# A minibinder against a Streptococcus 4'-phosphopantetheinyl transferase family protein

The starting design is a 65-residue minibinder that rests a strand, a helix and a loop against this transferase.

Target: MQIQELLFESYKTNHIRMFIAESTDFSSSFSMLKLILKKYFNYNIRTNDIGYGKYGKPYLKNTNIHYNISHSGSYLVVAISTMEIGVDIQIVKKKIMWDYFFSENEISLVKKSFNDYNLGFSVLWSCKESYLKKIGSGLVVDFSTILFKVLSEFIYYDGNIINWTIFERGSEQYVLSFCLGSNYYDKF

Starting binder: MKKIIKVALEPADDKEKAIEELKELIKENLDVSDEEVDILVDKIADLHDDQDIPQKVTKFEAVEE

Structure prediction before any mutation:
């Protein structure tokens, strides 16, 4: 199966490249990362080139290449960037217990923003996850401190911009989100 | 009702054991059925799921709202 590069027409940035593939095409996230770096960046890596932060966040040692990886359902996504990035892909499922994870204000925000509530909650969750992964918060994941005012296509939060999109394949629906520092968007 | 607001993640040696420990944490802190435990586990275990080192939840905080 082929790796597909994702192109975001709604804004321009030359700091990120994002790639998606069916997860069954790769034995590990490392194998997809290795292929992407070789094919698209002419850069070879081995397993010992991967370091892990205090809380398990993987990174490439001794390089300015940043990456982040996410898996959900049938898909694996790899983002490559010149600066810190968080990426999240999220399969949309029925009957998630969202009221255990979100404040009443957040539930209200989702319900006024989306007709499909499971989709809307999945958007909120994915946007929070991509933000948390960008800042590298792994030891403590605190859902209550991330309070978006709107769930627009671009969410501005704490010096960051989160972008999300939805795609469908067969009967499955996915949210894809990423988070970058807002200074990446100076070029727009 | 109680809302899950915070979890602490640490590296784990055994992902299967980490999942079982998470089930026990949920049961200790929330009044939920076994089916509901499984749903919450799936969602919480997916936090930072693409880490190459397995992770476990060692503590979570749920507050009444």
């Amino acid at each position: 199966m082929q790796i597909q590069e994702l192109l975001f027409e709604s804004y321009k940035t030359n700091h990120i490249r994002m790639f998606i593939a069916e997860s069954t095409d790769f034995s590990s996230s490392f194998s997809m990362l290795k292929l992407i770096l070789k094919k698209y960046f002419n850069y070879n890596i081995r397993t010992n080139d991967i370091g892990y932060g205090k809380y398990g966040k993987p990174y490439l040692k001794n390089t300015n290449i940043h990456y982040n990886i996410s898996h959900s359902g049938s898909y694996l996504v790899v983002a490559i960037s010149t600066m810190e990035i968080g990426v999240d892909i999220q399969i949309v499922k029925k009957k998630i217990m969202w009221d255990y994870f979100f404040s009443e204000n957040e539930i209200s925000l989702v319900k006024k923003s989306f007709n499909d509530y499971n989709l809307g909650f999945s958007v909120l969750w994915s946007c929070k996850e991509s933000y948390l992964k960008k800042i590298g918060s792994g030891l403590v994941v605190d859902f209550s401190t991330i309070l978006f005012k709107v769930l627009s296509e671009f969410i501005y939060y704490d010096g960051n911009i989160i972008n999300w999109t939805i795609f469908e394949r067969g009967s499955e629906q996915y949210v894809l989100s990423f988070c970058l520092g807002s200074n990446y968007y100076d070029k727009f | 009702m109680k809302k899950i607001i915070k979890v602490a993640l640490e590296p784990a040696d055994d992902k299967e054991k980490a999942i079982e420990e998470l089930k026990e944490l949920i049961k200790e802190n929330l009044d939920v059925s076994d089916e509901e435990v499984d749903i919450l586990v799936d969602k919480i275990a997916d936090l930072h799921d693409d880490q190459d080192i397995p992770q476990k939840v060692t503590k979570f905080e749920a507050v009444e709202e």

Binder strand 1 pairs with the backbone of target Leu139 to Phe143. Helix 2 covers target Met97, Tyr100 and Phe101, and the following loop reaches target Glu129. All structures and changes in binding here come from computation, with nothing measured.

Mutations always name binder residues. Each mutant is built on and compared with the baseline, the best design so far.

## Helix 2 and the surrounding contacts

Problem: Binder Glu36 and Ile39 both touch target Met97. Is binding predicted to be better with p.Glu36Asn/p.Ile39Val?

Solution: No, far worse. Both replacements still reach Met97, but binder His48 loses its backbone hydrogen bond to target Glu129. The shorter side chains may seat the helix less well.

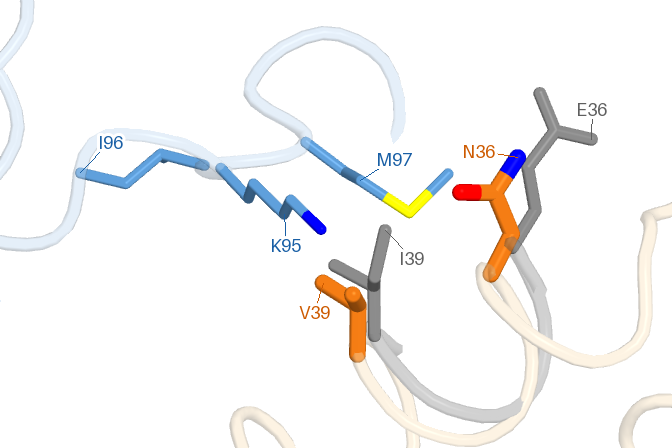
Mutant p.Glu36Asn/p.Ile39Val beside target Lys95, Ile96 and Met97, with old side chains gray, new ones orange and target residues blue. Only one of the repeated predictions is pictured each time, with dashes for its possible hydrogen bonds; the discussion ignores those that don't recur across predictions.

Problem: Binder Asp50 touches target Ser70 and forms a salt bridge with Lys133; binder Glu65 lies against target Ser103 and Glu104. Is p.Asp50Val/p.Glu65Asp expected to keep, gain or lose binding?

Solution: It is likely to lose binding. Val50 meets target Pro58 but gives up the salt bridge, a plausible cost. Asp65 hydrogen-bonds to the backbone of Glu104, still near its like charge.

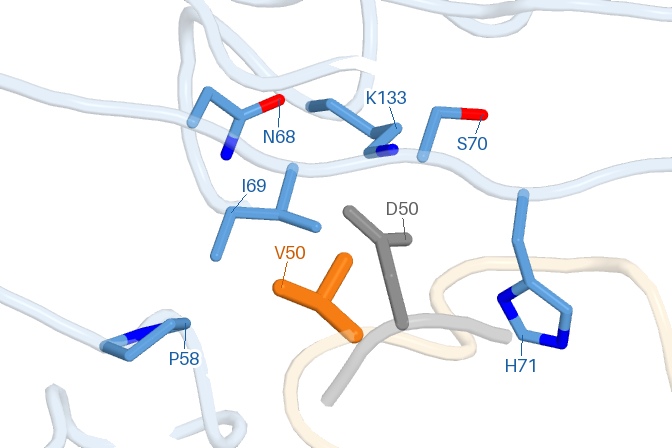
Mutation p.Asp50Val with target Pro58, Ser70 and Lys133.

Problem: Binder Leu30 rests on target Tyr100, and binder Glu36 on target Met97. How does p.Leu30Ile/p.Glu36Ala compare with the baseline?

Solution: It probably underperforms by a wide margin. No reliable binding arrangement emerges, so contacts cannot explain the loss.

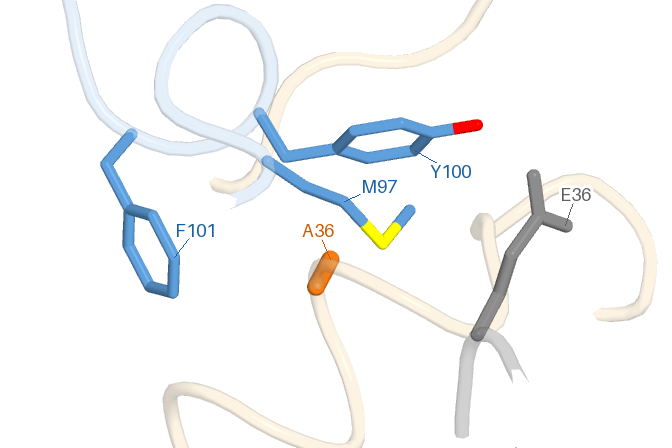
Mutation p.Glu36Ala, overlaid on the baseline pose, near target Met97.

Problem: Binder Val7 pairs backbones with target Val141 and leans against it; binder Glu65 touches target Ser103 and Glu104. Is it true that p.Val7Ser/p.Glu65Asp would impair recognition?

Solution: True, predicted recognition is severely impaired, and the binder's placement becomes uncertain. Serine favors strands less than valine and may loosen the pairing, though Asp65 could contribute.

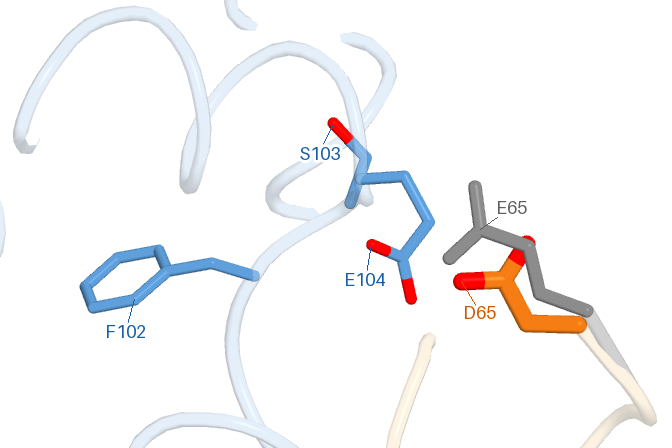
Mutation p.Glu65Asp beside target Phe102, Ser103 and Glu104.

Problem: Binder Leu30 touches target Tyr100, while binder Leu40 spans target Met97, Tyr100 and Phe101. Does p.Leu30Ser/p.Leu40Ala compromise binding?

Solution: Yes, the predicted loss is large, with no dependable pose. Shrinking both leucines probably strips nonpolar cover from this patch.

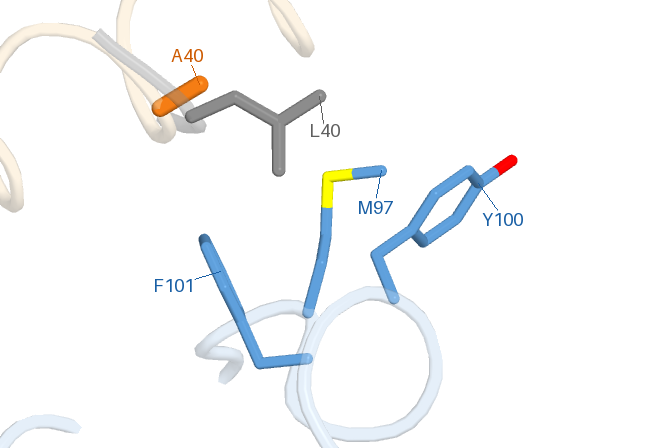
Mutation p.Leu40Ala, overlaid on the baseline pose, with target Met97, Tyr100 and Phe101.

## Strand 1 and the face toward target Trp125

Problem: Binder Ala8 grazes target Leu139 and Val140. Binder Lys43 hydrogen-bonds to target Gln90 and lies against Trp98, Phe101 and Trp125. Does p.Ala8Arg/p.Lys43Phe improve affinity?

Solution: Yes, predicted affinity improves, and this becomes the baseline. Arg8 rests on Val140. Phe43 keeps the aromatic neighbors and adds target Lys95 and Met97, although binder His48 loses its hydrogen bonding to target Glu129. Added packing at either mutated site may explain the gain.

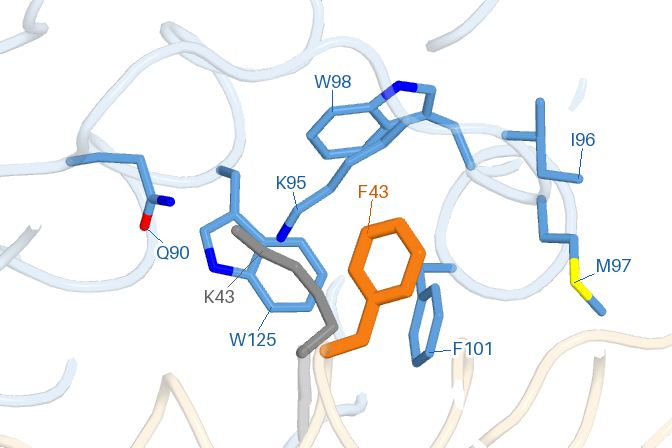
Mutation p.Lys43Phe among target Met97, Trp98, Phe101 and Trp125.

Problem: Binder Phe43 now sits in that aromatic cluster, while binder Gln51 only brushes target Gly56 and Pro58. Is binding better with p.Phe43Ser/p.Gln51Lys?

Solution: Yes, it is predicted to be better, and both mutations join Arg8 in the baseline. The binder shifts, with Ser43 touching only target Trp125. Lys51 hydrogen-bonds to the side chain and backbone of target Ser23 and meets Ser28, His71 and Leu76. The small serine may allow a repositioning that lysine secures, but their effects are not separated.

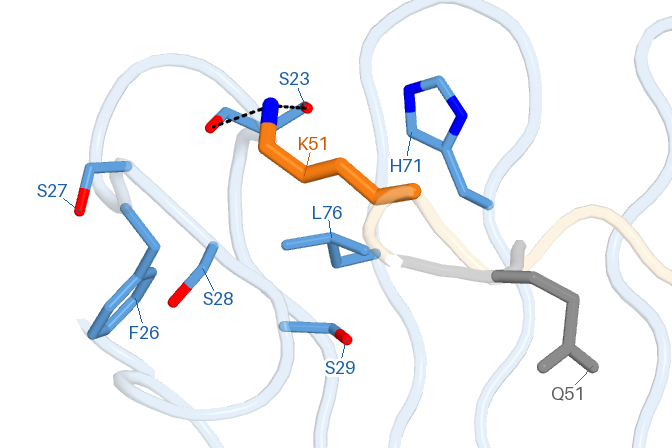
Mutation p.Gln51Lys near target Ser23, Ser28, His71 and Leu76, with the old binder overlaid on the new pose.

Problem: Binder Arg8 now touches target Leu139, and binder Lys51 holds target Ser23. Should p.Arg8Lys/p.Lys51Val keep, gain or lose binding?

Solution: It is expected to lose binding. Lys8 touches target Leu139 and Val140, while Val51 reaches only target Gly56. Valine's side chain cannot hydrogen-bond to Ser23, which probably matters.

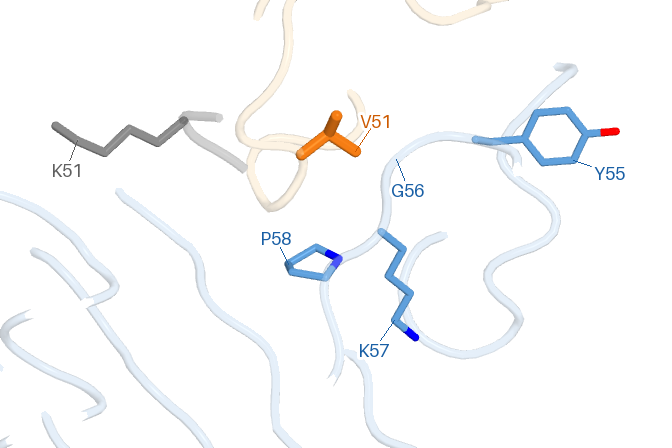
Mutation p.Lys51Val near target Gly56 and Pro58, with the old binder overlaid on the new pose.

Problem: Binder Arg8 and Leu30 contact target Leu139 and Tyr100, respectively. How does p.Arg8Met/p.Leu30Arg fare against the baseline?

Solution: It probably falls far short, and the binder cannot be placed with confidence. A charged residue may suit the Tyr100 contact poorly, although Met8 could share the blame.

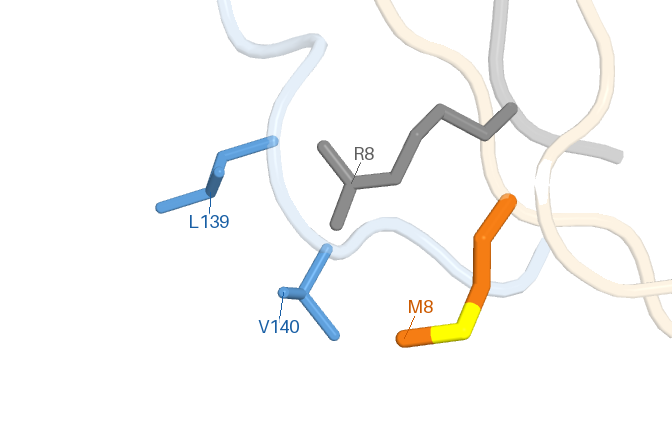
Mutation p.Arg8Met beside target Leu139 and Val140.

Problem: Binder Pro11 skims target Gly56, and binder Ile39 lies against target Lys95 and Met97. Is it true that p.Pro11Ser/p.Ile39Lys would impair recognition?

Solution: True, modelled recognition suffers greatly. Ser11 finds no stable partner, and Lys39 keeps only Met97. The binder shifts, losing backbone pairing with target Leu139 and Val141. Repulsion between Lys39 and Lys95 may contribute.

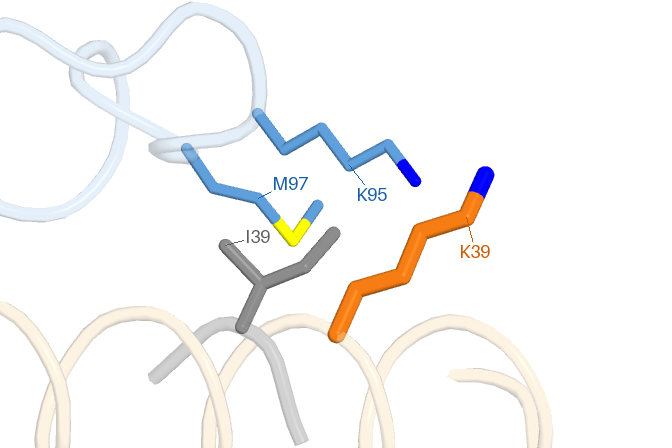
Mutation p.Ile39Lys with target Lys95 and Met97.

Problem: Binder Arg8 touches target Leu139; binder Leu47 nestles among target Trp125, Glu129, Val141 and Phe143. Does p.Arg8Val/p.Leu47His compromise binding?

Solution: Yes, predicted binding falls sharply. Val8 retains Leu139. His47 hydrogen-bonds to Glu129 but abandons the nonpolar neighbors, suggesting that a polar bond cannot replace leucine's packing.

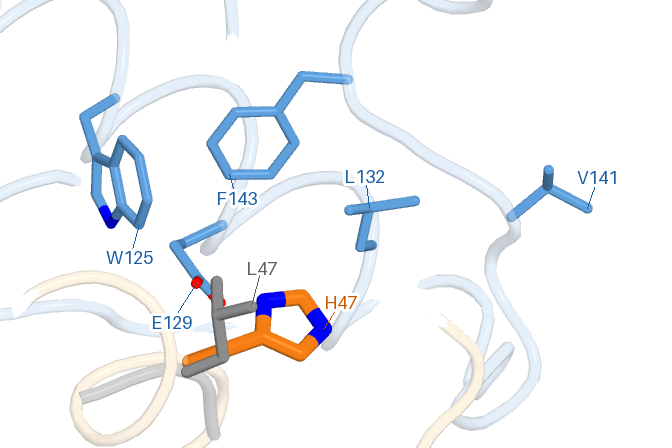
Mutation p.Leu47His among target Trp125, Glu129, Val141 and Phe143.

Problem: Binder Lys3 scarcely reaches target Asp99 and Tyr100; binder Leu40 covers target Met97, Tyr100 and Phe101. Does p.Lys3Asp/p.Leu40Tyr improve affinity?

Solution: No, predicted affinity drops steeply, leaving no trustworthy pose. Tyrosine may crowd the leucine's site, and Asp3 may repel Asp99.

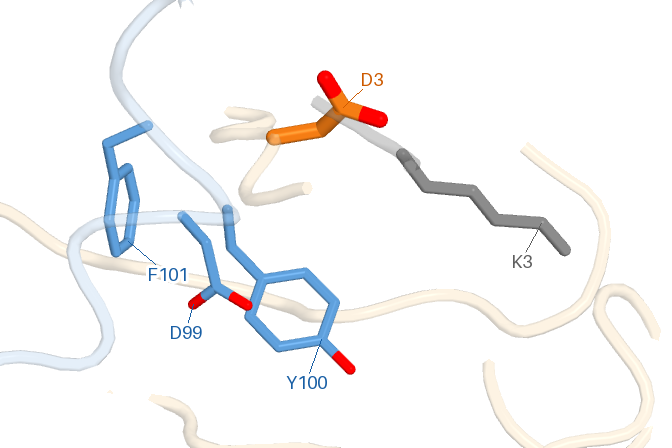
Mutation p.Lys3Asp, overlaid on the baseline pose, near target Asp99 and Tyr100.

## Strand 1 and the loop after helix 2

Problem: Binder Arg8 lies on target Leu139, and binder Leu47 occupies the pocket by target Trp125 and Glu129. Is binding better with p.Arg8Pro/p.Leu47Phe?

Solution: No, it is predicted to be much worse. Pro8 hardly reaches Leu139, while Phe47 keeps the pocket's nonpolar contacts but loses Glu129. These modest changes do not explain so large a drop; proline may strain the strand.

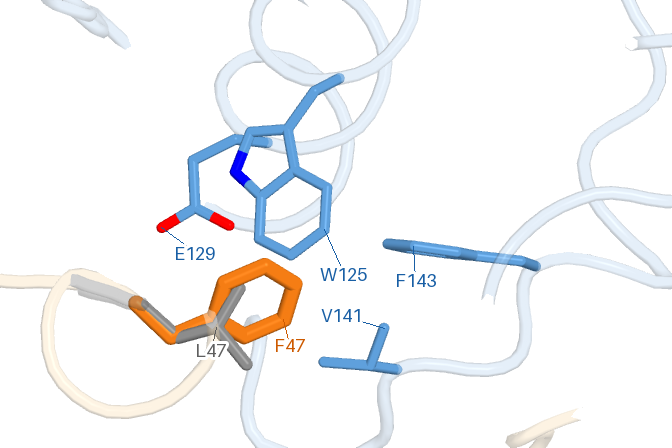
Mutation p.Leu47Phe with target Trp125, Glu129, Val141 and Phe143.

Problem: Binder Arg8 contacts target Leu139. Binder Asp50 now touches target Ile69 and hydrogen-bonds through its backbone to target Ser29. Is p.Arg8Val/p.Asp50Asn expected to keep, gain or lose binding?

Solution: A large loss is likely. Val8 moves to target Val140, Asn50 merely grazes target His71, and binder Lys2 loses its salt bridge to target Glu104. Both the loop and the amino terminus may be less well anchored.

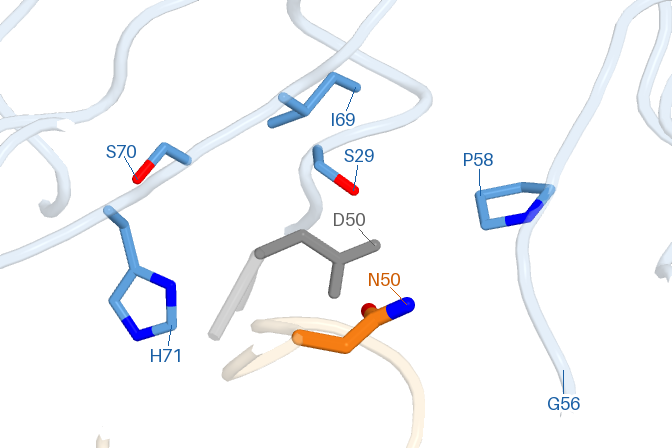
Mutation p.Asp50Asn near target Ser29, Ile69 and His71.

Problem: Binder Arg8 meets target Leu139, while binder Asp49 holds target His71 through packing and both backbone and side-chain hydrogen bonds. How does p.Arg8Phe/p.Asp49Thr compare with the baseline?

Solution: It probably underperforms badly. Phe8 lies on target Val140, Thr49 makes only a hydrogen bond to the His71 backbone, and binder Lys2 again loses its salt bridge. A looser hold on His71 is one plausible cause.

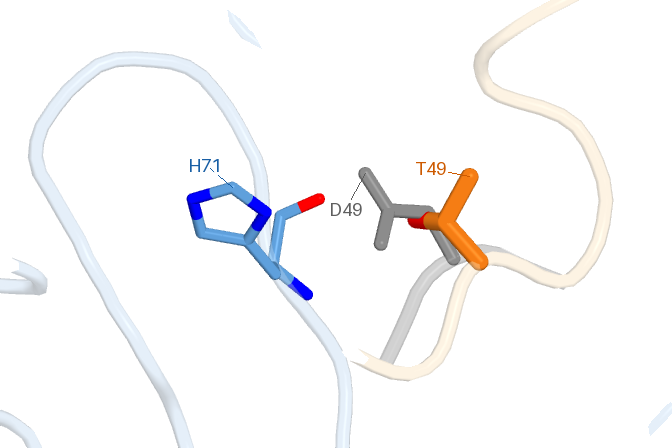
Mutation p.Asp49Thr beside target His71.

Problem: Binder Val7 pairs with target Val141, and binder Asp50 contacts target Ser29 and Ile69. Is it true that p.Val7Gln/p.Asp50Ala would impair recognition?

Solution: True, computed recognition is far poorer, and no convincing complex forms. The mutations may unsettle strand and loop together.

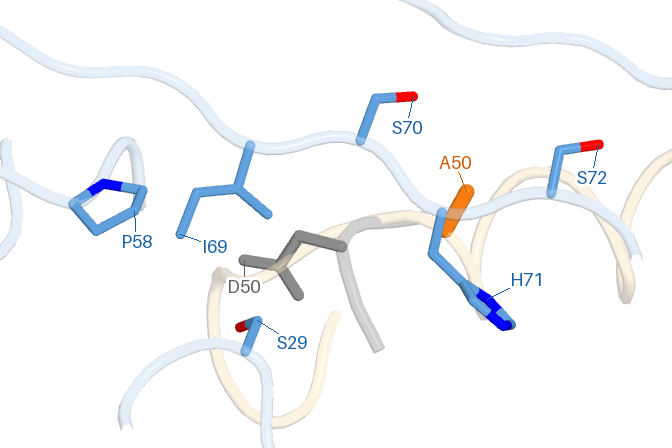
Mutation p.Asp50Ala, overlaid on the baseline pose, near target Ser29, Ile69 and His71.

## The amino terminus and helix 2

Problem: Binder Lys2 forms a salt bridge with target Glu104 and hydrogen-bonds to the backbone of Asp99 and Phe102. Binder Asp42 pairs its charge with target Lys93. Does p.Lys2Ala/p.Asp42Asn compromise binding?

Solution: Yes, heavily, according to the prediction. Ala2 just brushes Asp99, and Asn42 has no lasting contact. Removing the complementary charges probably loosens both sites.

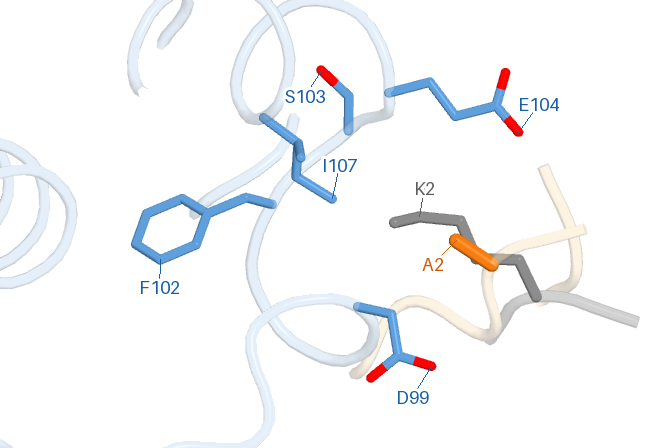
Mutation p.Lys2Ala with target Asp99, Phe102 and Glu104.

Problem: Binder Leu40 and Ile44 both touch target Phe101, and Leu40 also covers target Met97 and Tyr100. Does p.Leu40Ile/p.Ile44Leu improve affinity?

Solution: No, predicted affinity drops. Leu44 keeps Phe101, but Ile40 retains only Met97 and Tyr100. Since these residues are isomers, side-chain branching seems to matter.

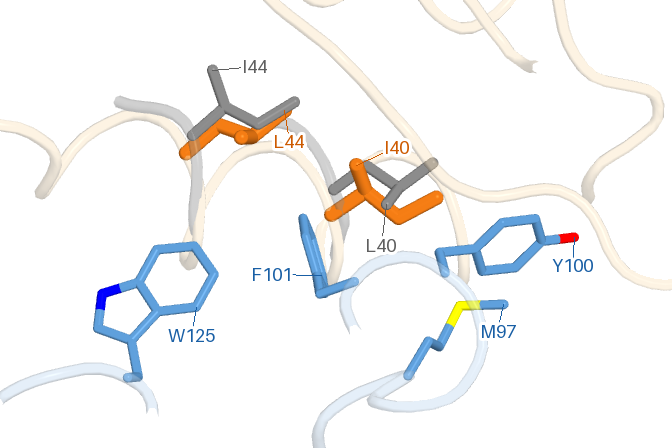
Mutant p.Leu40Ile/p.Ile44Leu against target Met97, Tyr100, Phe101 and Trp125.

## What this target wants

The best design carries p.Ala8Arg/p.Lys43Ser/p.Gln51Lys. It is predicted to bind far better than the start, with a confidently modelled interface.

Final binder: MKKIIKVRLEPADDKEKAIEELKELIKENLDVSDEEVDILVDSIADLHDDKDIPQKVTKFEAVEE

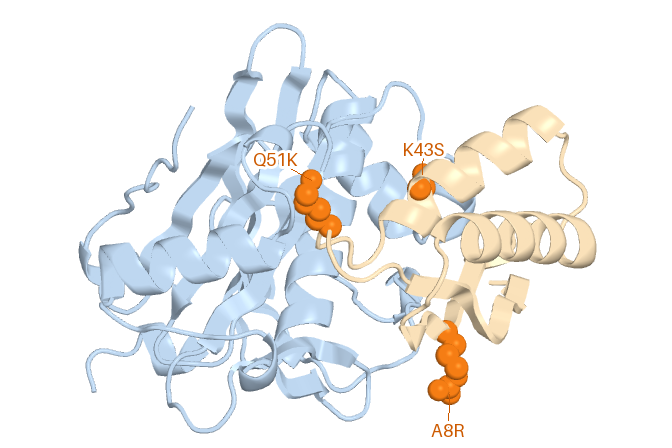
The final complex, with the target pale blue, the binder pale orange and side chains that differ from the start as orange spheres.

Because every mutant combines mutations, preferences at single positions are inferences. The predictions favor a binder strand whose Val7 and Leu9 pair with the backbone of target Val141 and Leu139, with binder Arg8 lying alongside. They also favor closely fitted aliphatic side chains: binder Leu30, Ile39, Leu40 and Ile44 over target Met97, Tyr100 and Phe101, and binder Leu47 against target Trp125, Val141 and Phe143.

Around this core, they favor charged and polar anchors. Binder Lys2 and Asp42 complement target Glu104 and Lys93, while binder Asp49, Asp50 and Lys51 engage target His71, Ser29 and Ser23. Binder position 43 accepts phenylalanine, but a small serine combined with Lys51 does better.

The predictions argue against strand-weakening residues at binder positions 7 and 8, against resizing or rebranching the core side chains or making them polar, and against removing the charged anchors.